# Fitting an antibody to an acyl carrier protein

A helical surface that mixes hydrophobic side chains with charged and polar ones poses a chemical problem. A binder must cover the greasy parts while replacing the hydrogen bonds that the polar groups lose when water is displaced. Here that surface belongs to an acyl carrier protein from Paracoccaceae, and the binder is an antibody Fv.

Target sequence (possibly one domain of the protein): MPEVEHTLRNLTAKILSVESDRISREASFAEGLGIDSLDSVELQMAYEEAFEIEITDSDAGRLVTFGQAVDHVRSLLAAQGPSSPEGEERTAA

Starting design: VH: EVQLQESGPGLVKPSQSLSLTCTVTGYSITAGYIWNWLRQLPGNKLEWMGYINYRGKIYYNPSLKRRISITRDTSKNQFFLQLNSVTTEDTATYYCARADRARTLAMDYWGQGTSVTVSS VL: DIQMTQTTSSLSASLGDRVTISCRASQDIIEFVNWYQQKPDGTVKLLIYYTSYLQSGVPSRFSGSGSGTDYSLTISNLDQDDIATYFCQQSFSKPFTFGGGTKLEIK

Modelled complex:
């Protein structure tokens, strides 16, 4: 899912009005990108809408860097579907 | 392999309801993805009608919101479209399609389409 | 609603050609553009998602590009199997919307 990081970088760049090359995986949202609490809410909503995921407020508070946000979104995409926990998918053959 | 197949009446009279079924094979509609209804109106006008996701959450195109209903039967692995109070302007080819959250909701599998004519 | 415009409704080209199909959005859609192929029998296939990512099983002679409001699909080495109508679609904001389509014919 390399497109996830690219998508998140583009969203972040647009919402914060910064060049995408400033948004490395190590870039911190607060210190490096200078976001405030309104920016944080806007980013979270944009990420959730783009991938139809739910980011809890508890988890959002732990996401200090862009790279952490990317990894969390990838984790949510795997955990919230697509997944095949049902036996009917596994009985094909 | 995942397959989607639309079915339903090809002819509906004005003021009645249009009801279609999408039958999904090869993947459980509750296991993931987003399950869409679309239509192609005359003149190549593709219109997104709405979707139901794997958890049962529903979104409708606001242009149809008062007339459209999307539901599902998870035991049959099917999801349904109902469009009420149809007119001749609802004559179209109707499609169901699966969308992938990881691909920014791109629709990676489509049914073959079913033609519906609204006529007296 | 975001309007997607494909100003070229029909395009005629020769086998082996390179063709480019354009799509314009009424506002910045941050590369949330998908491209679909509709064959004459009505079947629809995803070609490109998020502007430039090639869908699995799609030949590499298909490519996509763009940013902001202007996007394009390029088909290189045009083949008989490419006779179809091509649609762009934005997935940035609901309701999702499509361009009017570009019909590709082989002369």
């Amino acid at each position: 899912m390399p497109e996830v990081e690219h998508t998140l970088r583009n969203l972040t760049a647009k919402i914060l009005s910064v060049e995408s090359d400033r948004i490395s995986r190590e870039a911190s949202f607060a210190e490096g990108l200078g976001i405030d609490s309104l920016d944080s809410v806007e980013l979270q909503m944009a990420y959730e809408e783009a991938f139809e995921i739910e980011i809890t407020d508890s988890d959002a508070g732990r996401l200090v860097t862009f790279g952490q946000a990317v990894d969390h979104v990838r984790s949510l995409l795997a955990a919230q579907g697509p997944s095949s926990p049902e036996g009917e998918e596994r009985t094909a053959a | 392999e995942v397959q989607l197949q639309e079915s339903g009446p090809g002819l509906v009279k004005p003021s009645q309801s249009l009801s279609l079924t999408c039958t999904v094979t090869g993947y459980s509609i509750t296991a993931g993805y987003i399950w869409n209804w679309l239509r192609q109106l005359p003149g190549n006008k593709l219109e997104w009608m709405g979707y139901i996701n794997y958890r049962g959450k529903i979104y409708y195109n606001p242009s149809l919101k008062r007339r459209i209903s999307i539901t599902r039967d998870t035991s049959k692995n099917q999801f349904f479209l109902q469009l009420n109070s149809v007119t001749t302007e609802d004559t179209a080819t109707y499609y169901c399609a699966r969308a992938d959250r990881a691909r920014t909701l791109a629709m990676d599998y489509w049914g073959q389409g079913t033609s519906v004519t609204v006529s007296s | 609603d975001i309007q997607m415009t494909q100003t070229t409704s029909s395009l005629s080209a020769s086998l082996g050609d390179r063709v480019t199909i354009s799509c314009r959005a009424s506002q910045d859609i941050i590369e949330f553009v998908n491209w679909y192929q509709q064959k004459p029998d009505g079947t629809v296939k995803l070609l490109i998602y998020y502007t430039s990512y090639l869908q699995s099983g799609v030949p590499s002679r298909f490519s996509g590009s763009g940013s902001g409001t202007d996007y394009s699909l390029t088909i290189s080495n045009l083949d008989q199997d490419d006779i179809a109508t091509y649609f762009c679609q934005q997935s940035f904001s609901k309701p999702f919307t499509f361009g009017g389509g570009t019909k590709l014919e082989i002369k």

All structures and binding effects here are computed, not measured, and may be mistaken. Numbering is sequential along each chain, following no antibody scheme. Binder residues are marked VH or VL, and unmarked residues are the target's. Each variant is compared with the baseline, the best design so far.

## 1. VL position 30

Changing VL isoleucine 30 to aspartate is predicted to destabilize the complex severely. The CDR-L1 isoleucine rests against Asn10 and Lys14, whereas the variant has no reliable pose. Although aspartate might seem a natural partner for lysine, this spot probably needs nonpolar surface more than charge.

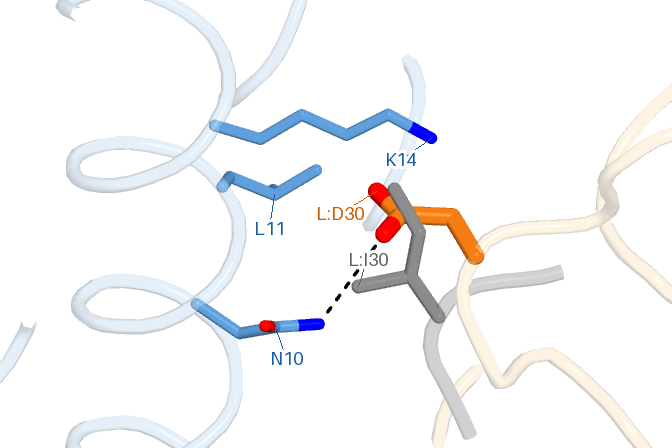
VL isoleucine 30 (gray) to aspartate (orange), with target Asn10, Leu11 and Lys14 (blue). Each close-up shows one of several predicted models, with close polar atoms joined by dashes; a bond that most other predictions lack is treated as absent in the text.

## 2. VH position 53 and VL position 53

Together, VH asparagine 53 to arginine and VL tyrosine 53 to asparagine are predicted to destabilize the complex greatly. In the baseline, VH Asn53 hydrogen-bonds to Glu52, and VL Tyr53 covers Glu3 and His6. The variant cannot be placed confidently. Crowding by arginine or loss of the ring could each be responsible.

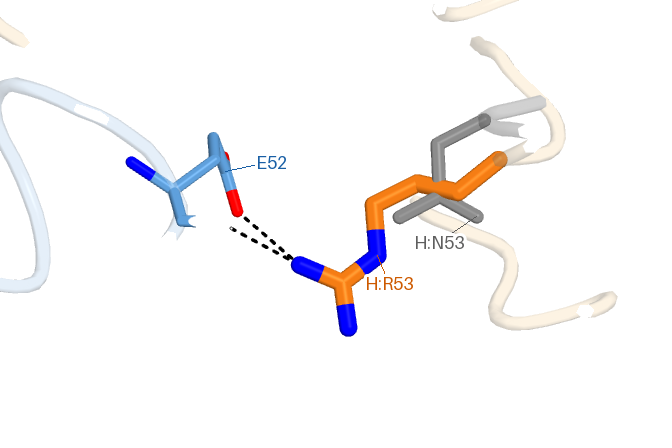
VH asparagine 53 to arginine, with target Glu52.

## 3. VH position 33

VH tyrosine 33 to leucine is predicted to destabilize the complex. The CDR-H1 ring lies against Pro82, but leucine only grazes Gln80 and Ser83. VH Tyr54 also loses its packing with Gln80, while VH Thr104 gains Thr7. A flat aromatic face probably suits proline better than a branched chain does.

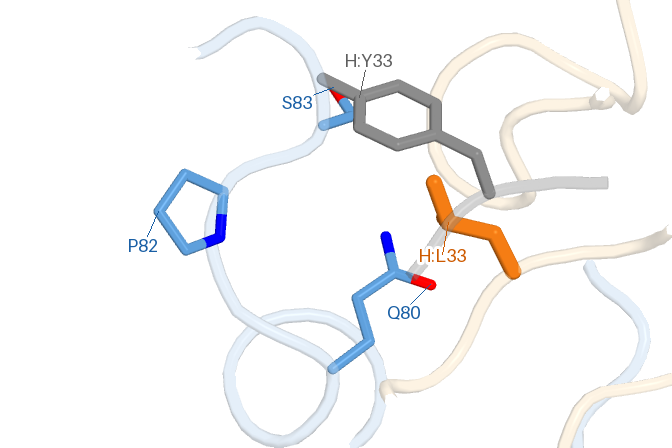
VH tyrosine 33 to leucine, with target Gln80, Pro82 and Ser83.

## 4. VL position 32

With VL phenylalanine 32 to tyrosine, the complex is predicted to be far less stable. The CDR-L1 phenylalanine nestles among Thr7, Leu11 and Ala50, and adding one hydroxyl leaves no trustworthy pose. This suggests a snug, largely nonpolar hollow that cannot accommodate the oxygen.

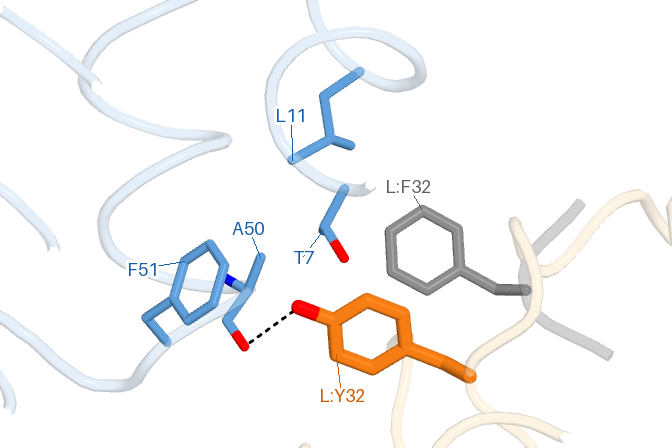
VL phenylalanine 32 to tyrosine, with target Thr7, Leu11, Ala50 and Phe51.

## 5. VH position 28

VH serine 28 to threonine leaves predicted stability about the same. The pose shifts, but neither residue makes lasting target contact from this CDR-H1 position. The starting design remains the baseline.

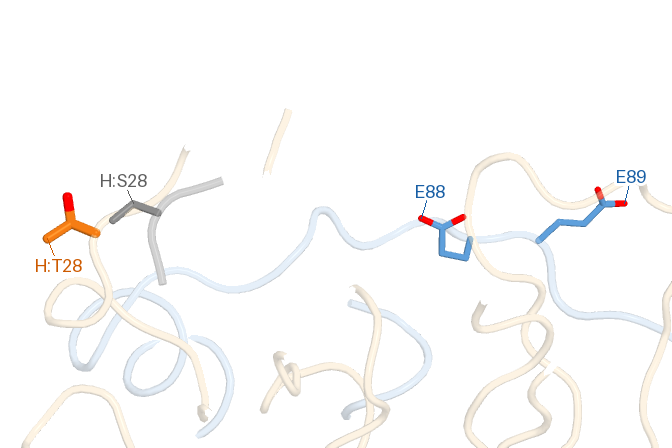
VH serine 28 to threonine, with target Glu88 and Glu89.

## 6. VH position 101

Changing VH arginine 101 to tyrosine is predicted to destabilize the complex sharply. This CDR-H3 arginine lies along Phe51, Glu52, Leu77 and Gln80 and hydrogen-bonds to the backbones of Glu52 and Gln80. Tyrosine yields no dependable pose, plausibly because a rigid ring cannot match arginine's flexible reach and multiple hydrogen-bond donors.

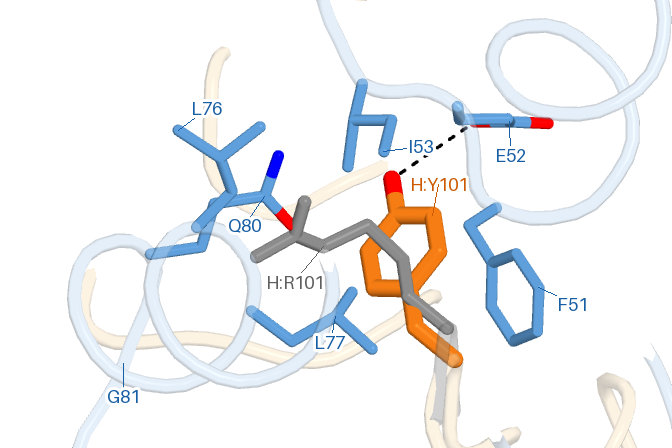
VH arginine 101 to tyrosine, with target Phe51, Glu52, Leu77 and Gln80.

## 7. VH position 54

VH tyrosine 54 to phenylalanine is predicted to stabilize the complex. The CDR-H2 ring stays against Gln80 but gives up a hydrogen bond to its backbone. The contacts alone do not explain the gain, though that bond may not repay the cost of stripping water from the hydroxyl. This variant becomes the baseline.

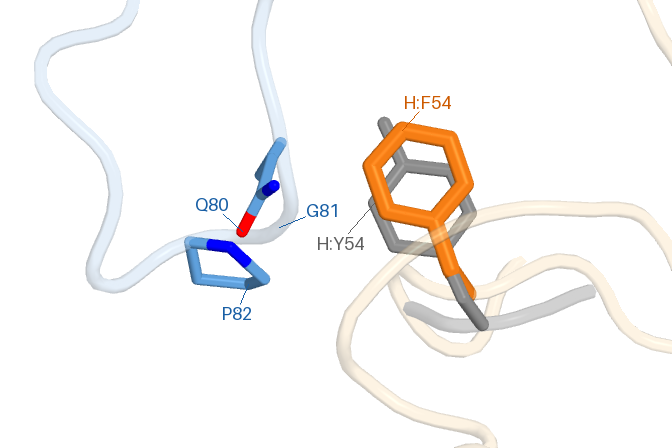
VH tyrosine 54 to phenylalanine, with target Gln80, Gly81 and Pro82.

## 8. VH position 104

Changing VH threonine 104 to proline is predicted to stabilize the complex. Threonine touches Thr7 in the current baseline, whereas proline meets Phe51. Elsewhere, VH Tyr33 gains contact with Pro82, VH Asp100 hydrogen-bonds to Ser84, and VH Arg103 forms a salt bridge with Glu3. Proline may stiffen CDR-H3 while offering a nonpolar ring to Phe51. The change is carried forward.

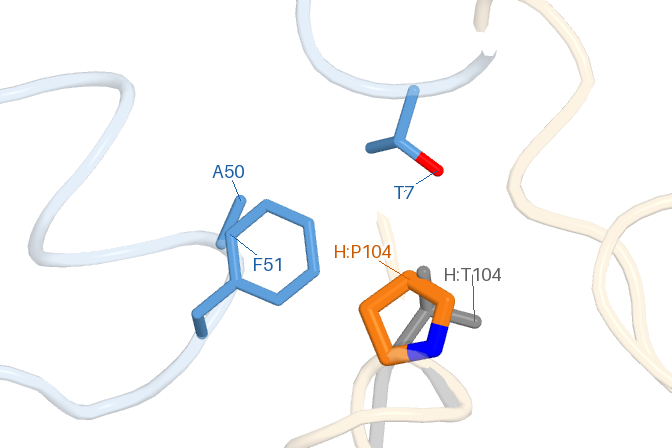
VH threonine 104 to proline, with target Thr7, Ala50 and Phe51 and the old binder overlaid on the new pose.

## 9. VH positions 57 and 100

Combining VH lysine 57 to phenylalanine with VH aspartate 100 to alanine has little effect on predicted stability. The lysine only brushes Glu52, the aspartate bonds to Ser84, and neither replacement holds a contact. The pose shifts, also losing contacts with Pro2, His6 and Gln80. These interactions appear dispensable, but the baseline stands.

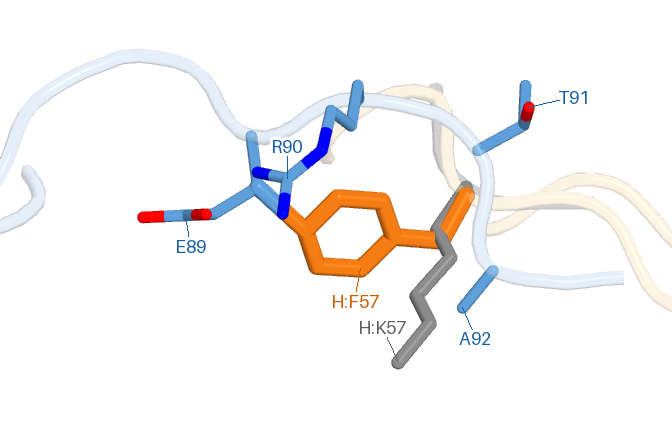
VH lysine 57 to phenylalanine, with target Glu89, Arg90, Thr91 and Ala92 and the old binder overlaid on the new pose.

## 10. VH position 103 and VL position 92

Together, VH arginine 103 to lysine and VL phenylalanine 92 to tyrosine are predicted to stabilize the complex. The arginine pairs with Glu3 and touches Ser84 and the Pro85 backbone, while lysine has no steady partner. Either CDR-L3 ring rests against Lys14. The pose shifts, and VH Tyr27, Tyr33 and Asp100 release Pro82 and Ser84.

These losses do not explain the improvement, and neither change can be credited alone. Both enter the baseline.

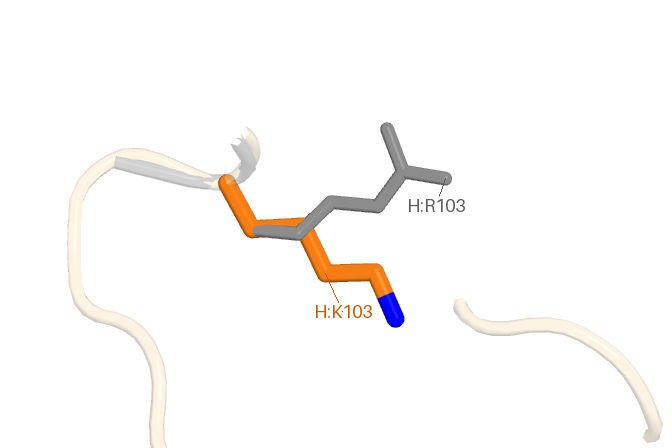
VH arginine 103 to lysine, with the old binder overlaid on the new pose and no target residue near enough to draw.

## 11. VH position 27 and VL position 31

Predicted stability holds roughly level with VH tyrosine 27 to glutamine plus VL glutamate 31 to histidine. VH position 27 has no steady contact either way. The VL glutamate hydrogen-bonds to His6 and Asn10, whereas histidine simply leans on Asn10.

VH Arg55 gains a salt bridge with Glu54 and VL Tyr53 bonds to His6, while VL Ile30 leaves Leu11 and VL Tyr92 leaves Lys14. Gains and losses may cancel, and neither change is kept.

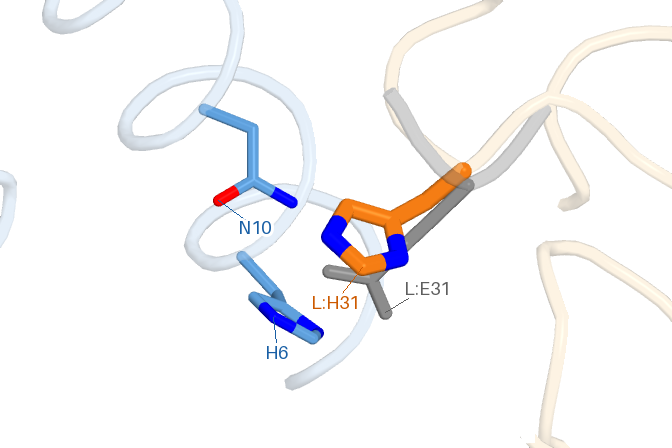
VL glutamate 31 to histidine, with target His6 and Asn10.

## 12. VH position 51

VH tyrosine 51 to aspartate is predicted to be roughly neutral. The CDR-H2 tyrosine touches and hydrogen-bonds to Glu52, and aspartate does neither. VL Lys94 forms a salt bridge with Glu52, perhaps compensating, while VL Tyr92 loses Lys14. The baseline keeps tyrosine.

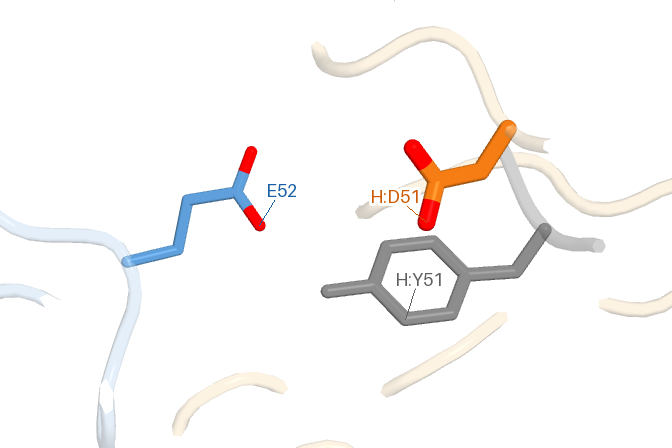
VH tyrosine 51 to aspartate, with target Glu52.

## 13. VH position 27

Changing VH tyrosine 27 to phenylalanine makes no appreciable difference to predicted stability. Neither ring engages the target consistently, so the hydroxyl probably matters little. The change is not kept.

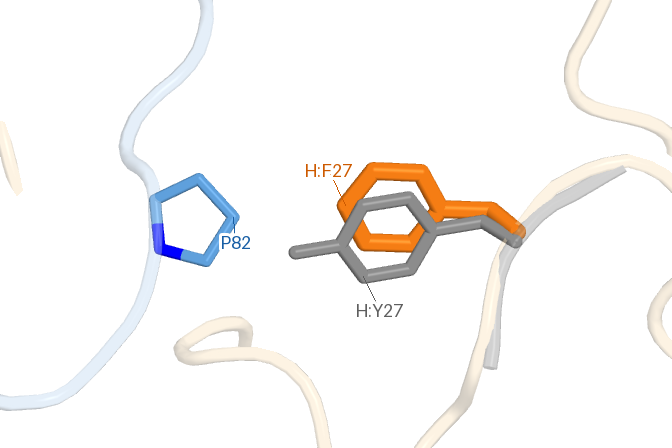
VH tyrosine 27 to phenylalanine, with target Pro82 and the old binder overlaid on the new pose.

## 14. VH position 26

With VH glycine 26 to serine, predicted stability is essentially unchanged. Neither residue maintains target contact, and this edge of CDR-H1 appears to tolerate a small side chain. The baseline stays.

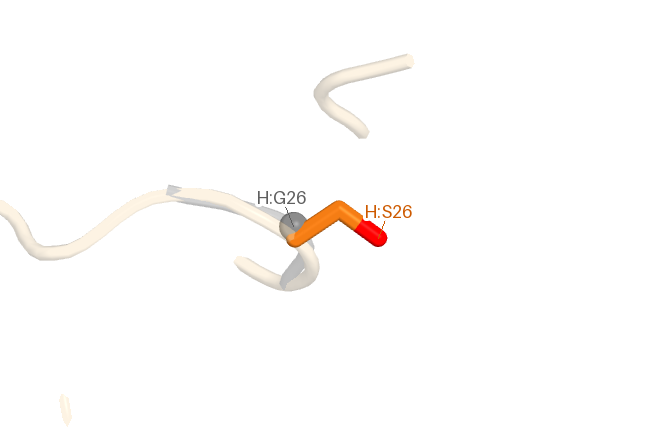
VH glycine 26 to serine, with the old binder overlaid on the new pose and no target residue near enough to draw.

## 15. VL positions 32 and 50

VL phenylalanine 32 to isoleucine with VL tyrosine 50 to histidine is predicted to destabilize the complex heavily. Isoleucine loses Leu11 and Ala50 and scarcely reaches Thr7. In CDR-L2, tyrosine covers His6 and Thr7 and hydrogen-bonds to Asn10, whereas histidine keeps His6 and bonds to Thr7 instead. VL Glu31 also loses its bond to Asn10.

An underfilled hollow and a less satisfied Asn10 may both contribute. Neither change is kept.

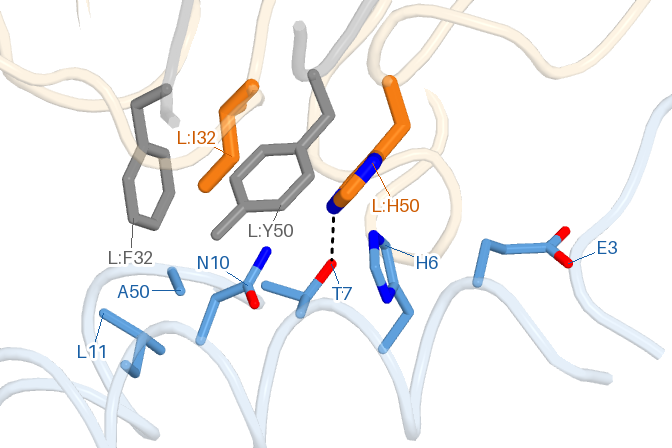
VL tyrosine 50 to histidine and phenylalanine 32 to isoleucine, with target His6, Thr7, Asn10, Leu11 and Ala50.

## 16. VH positions 27 and 101

A large destabilization is predicted for VH tyrosine 27 to isoleucine with VH arginine 101 to leucine. Isoleucine skims Pro82, where tyrosine has no steady contact. Arginine now spans Phe51, Glu52 and Leu77 and bonds to the Glu52 and Leu76 backbones, but leucine retains only Leu77. VH Gly32 gains a backbone hydrogen bond with Gln80.

Given variants 6 and 13, losing arginine is the likelier cause, although this pair does not isolate it. The baseline stands.

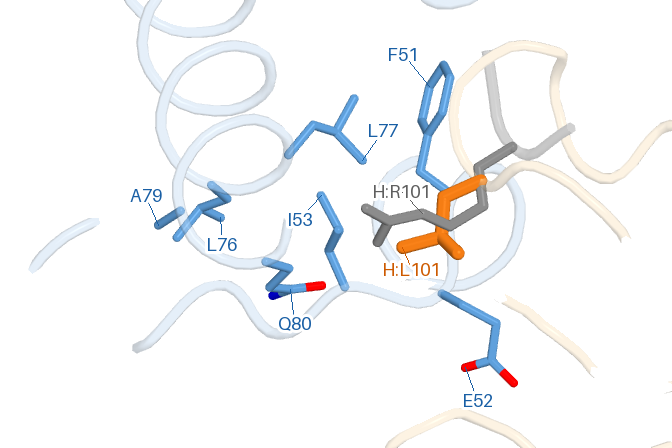
VH arginine 101 to leucine, with target Phe51, Glu52, Leu76 and Leu77.

## The resulting design

The best design is variant 10, carrying VH Phe54, Lys103 and Pro104 and VL Tyr92. Its complex is predicted to be far more stable than the starting one, with a confidently modelled interface.

Final design: VH: EVQLQESGPGLVKPSQSLSLTCTVTGYSITAGYIWNWLRQLPGNKLEWMGYINFRGKIYYNPSLKRRISITRDTSKNQFFLQLNSVTTEDTATYYCARADRAKPLAMDYWGQGTSVTVSS VL: DIQMTQTTSSLSASLGDRVTISCRASQDIIEFVNWYQQKPDGTVKLLIYYTSYLQSGVPSRFSGSGSGTDYSLTISNLDQDDIATYFCQQSYSKPFTFGGGTKLEIK

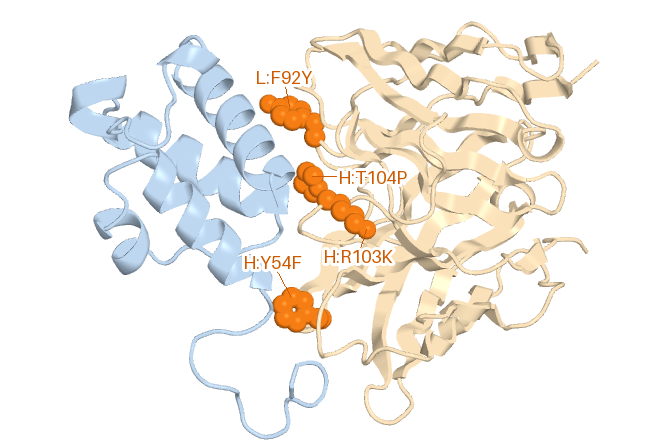
The whole final complex, with the target pale blue, the binder pale orange and side chains that differ from the start as orange spheres.

## What this target wants

Along the target's first helix, the predictions favor phenylalanine at VL 32 for the hollow formed by Thr7, Leu11 and Ala50, and nonpolar isoleucine at VL 30 beside Asn10, Leu11 and Lys14. Around these, the modelled interface has VL tyrosines 49, 50, 53 and 92 covering polar side chains, and VL Asp28 pairing with Lys14.

Near Phe51 and Glu52, they favor arginine at VH 101 to combine packing with backbone hydrogen bonds, and proline at VH 104. VH Ile34, Tyr51 and Asn53 surround Glu52, although the tyrosine appears replaceable. Phenylalanine is preferred at VH 54, while VH 26 to 28 offer little leverage.

The predictions argue against a negative charge at VL 30, an added hydroxyl at VL 32, leucine at VH 33, and trading VH Arg101 for a ring or a nonpolar chain. Shrinking the VL rings at 32, 50 and 53 also looks risky, though those changes occur only in pairs.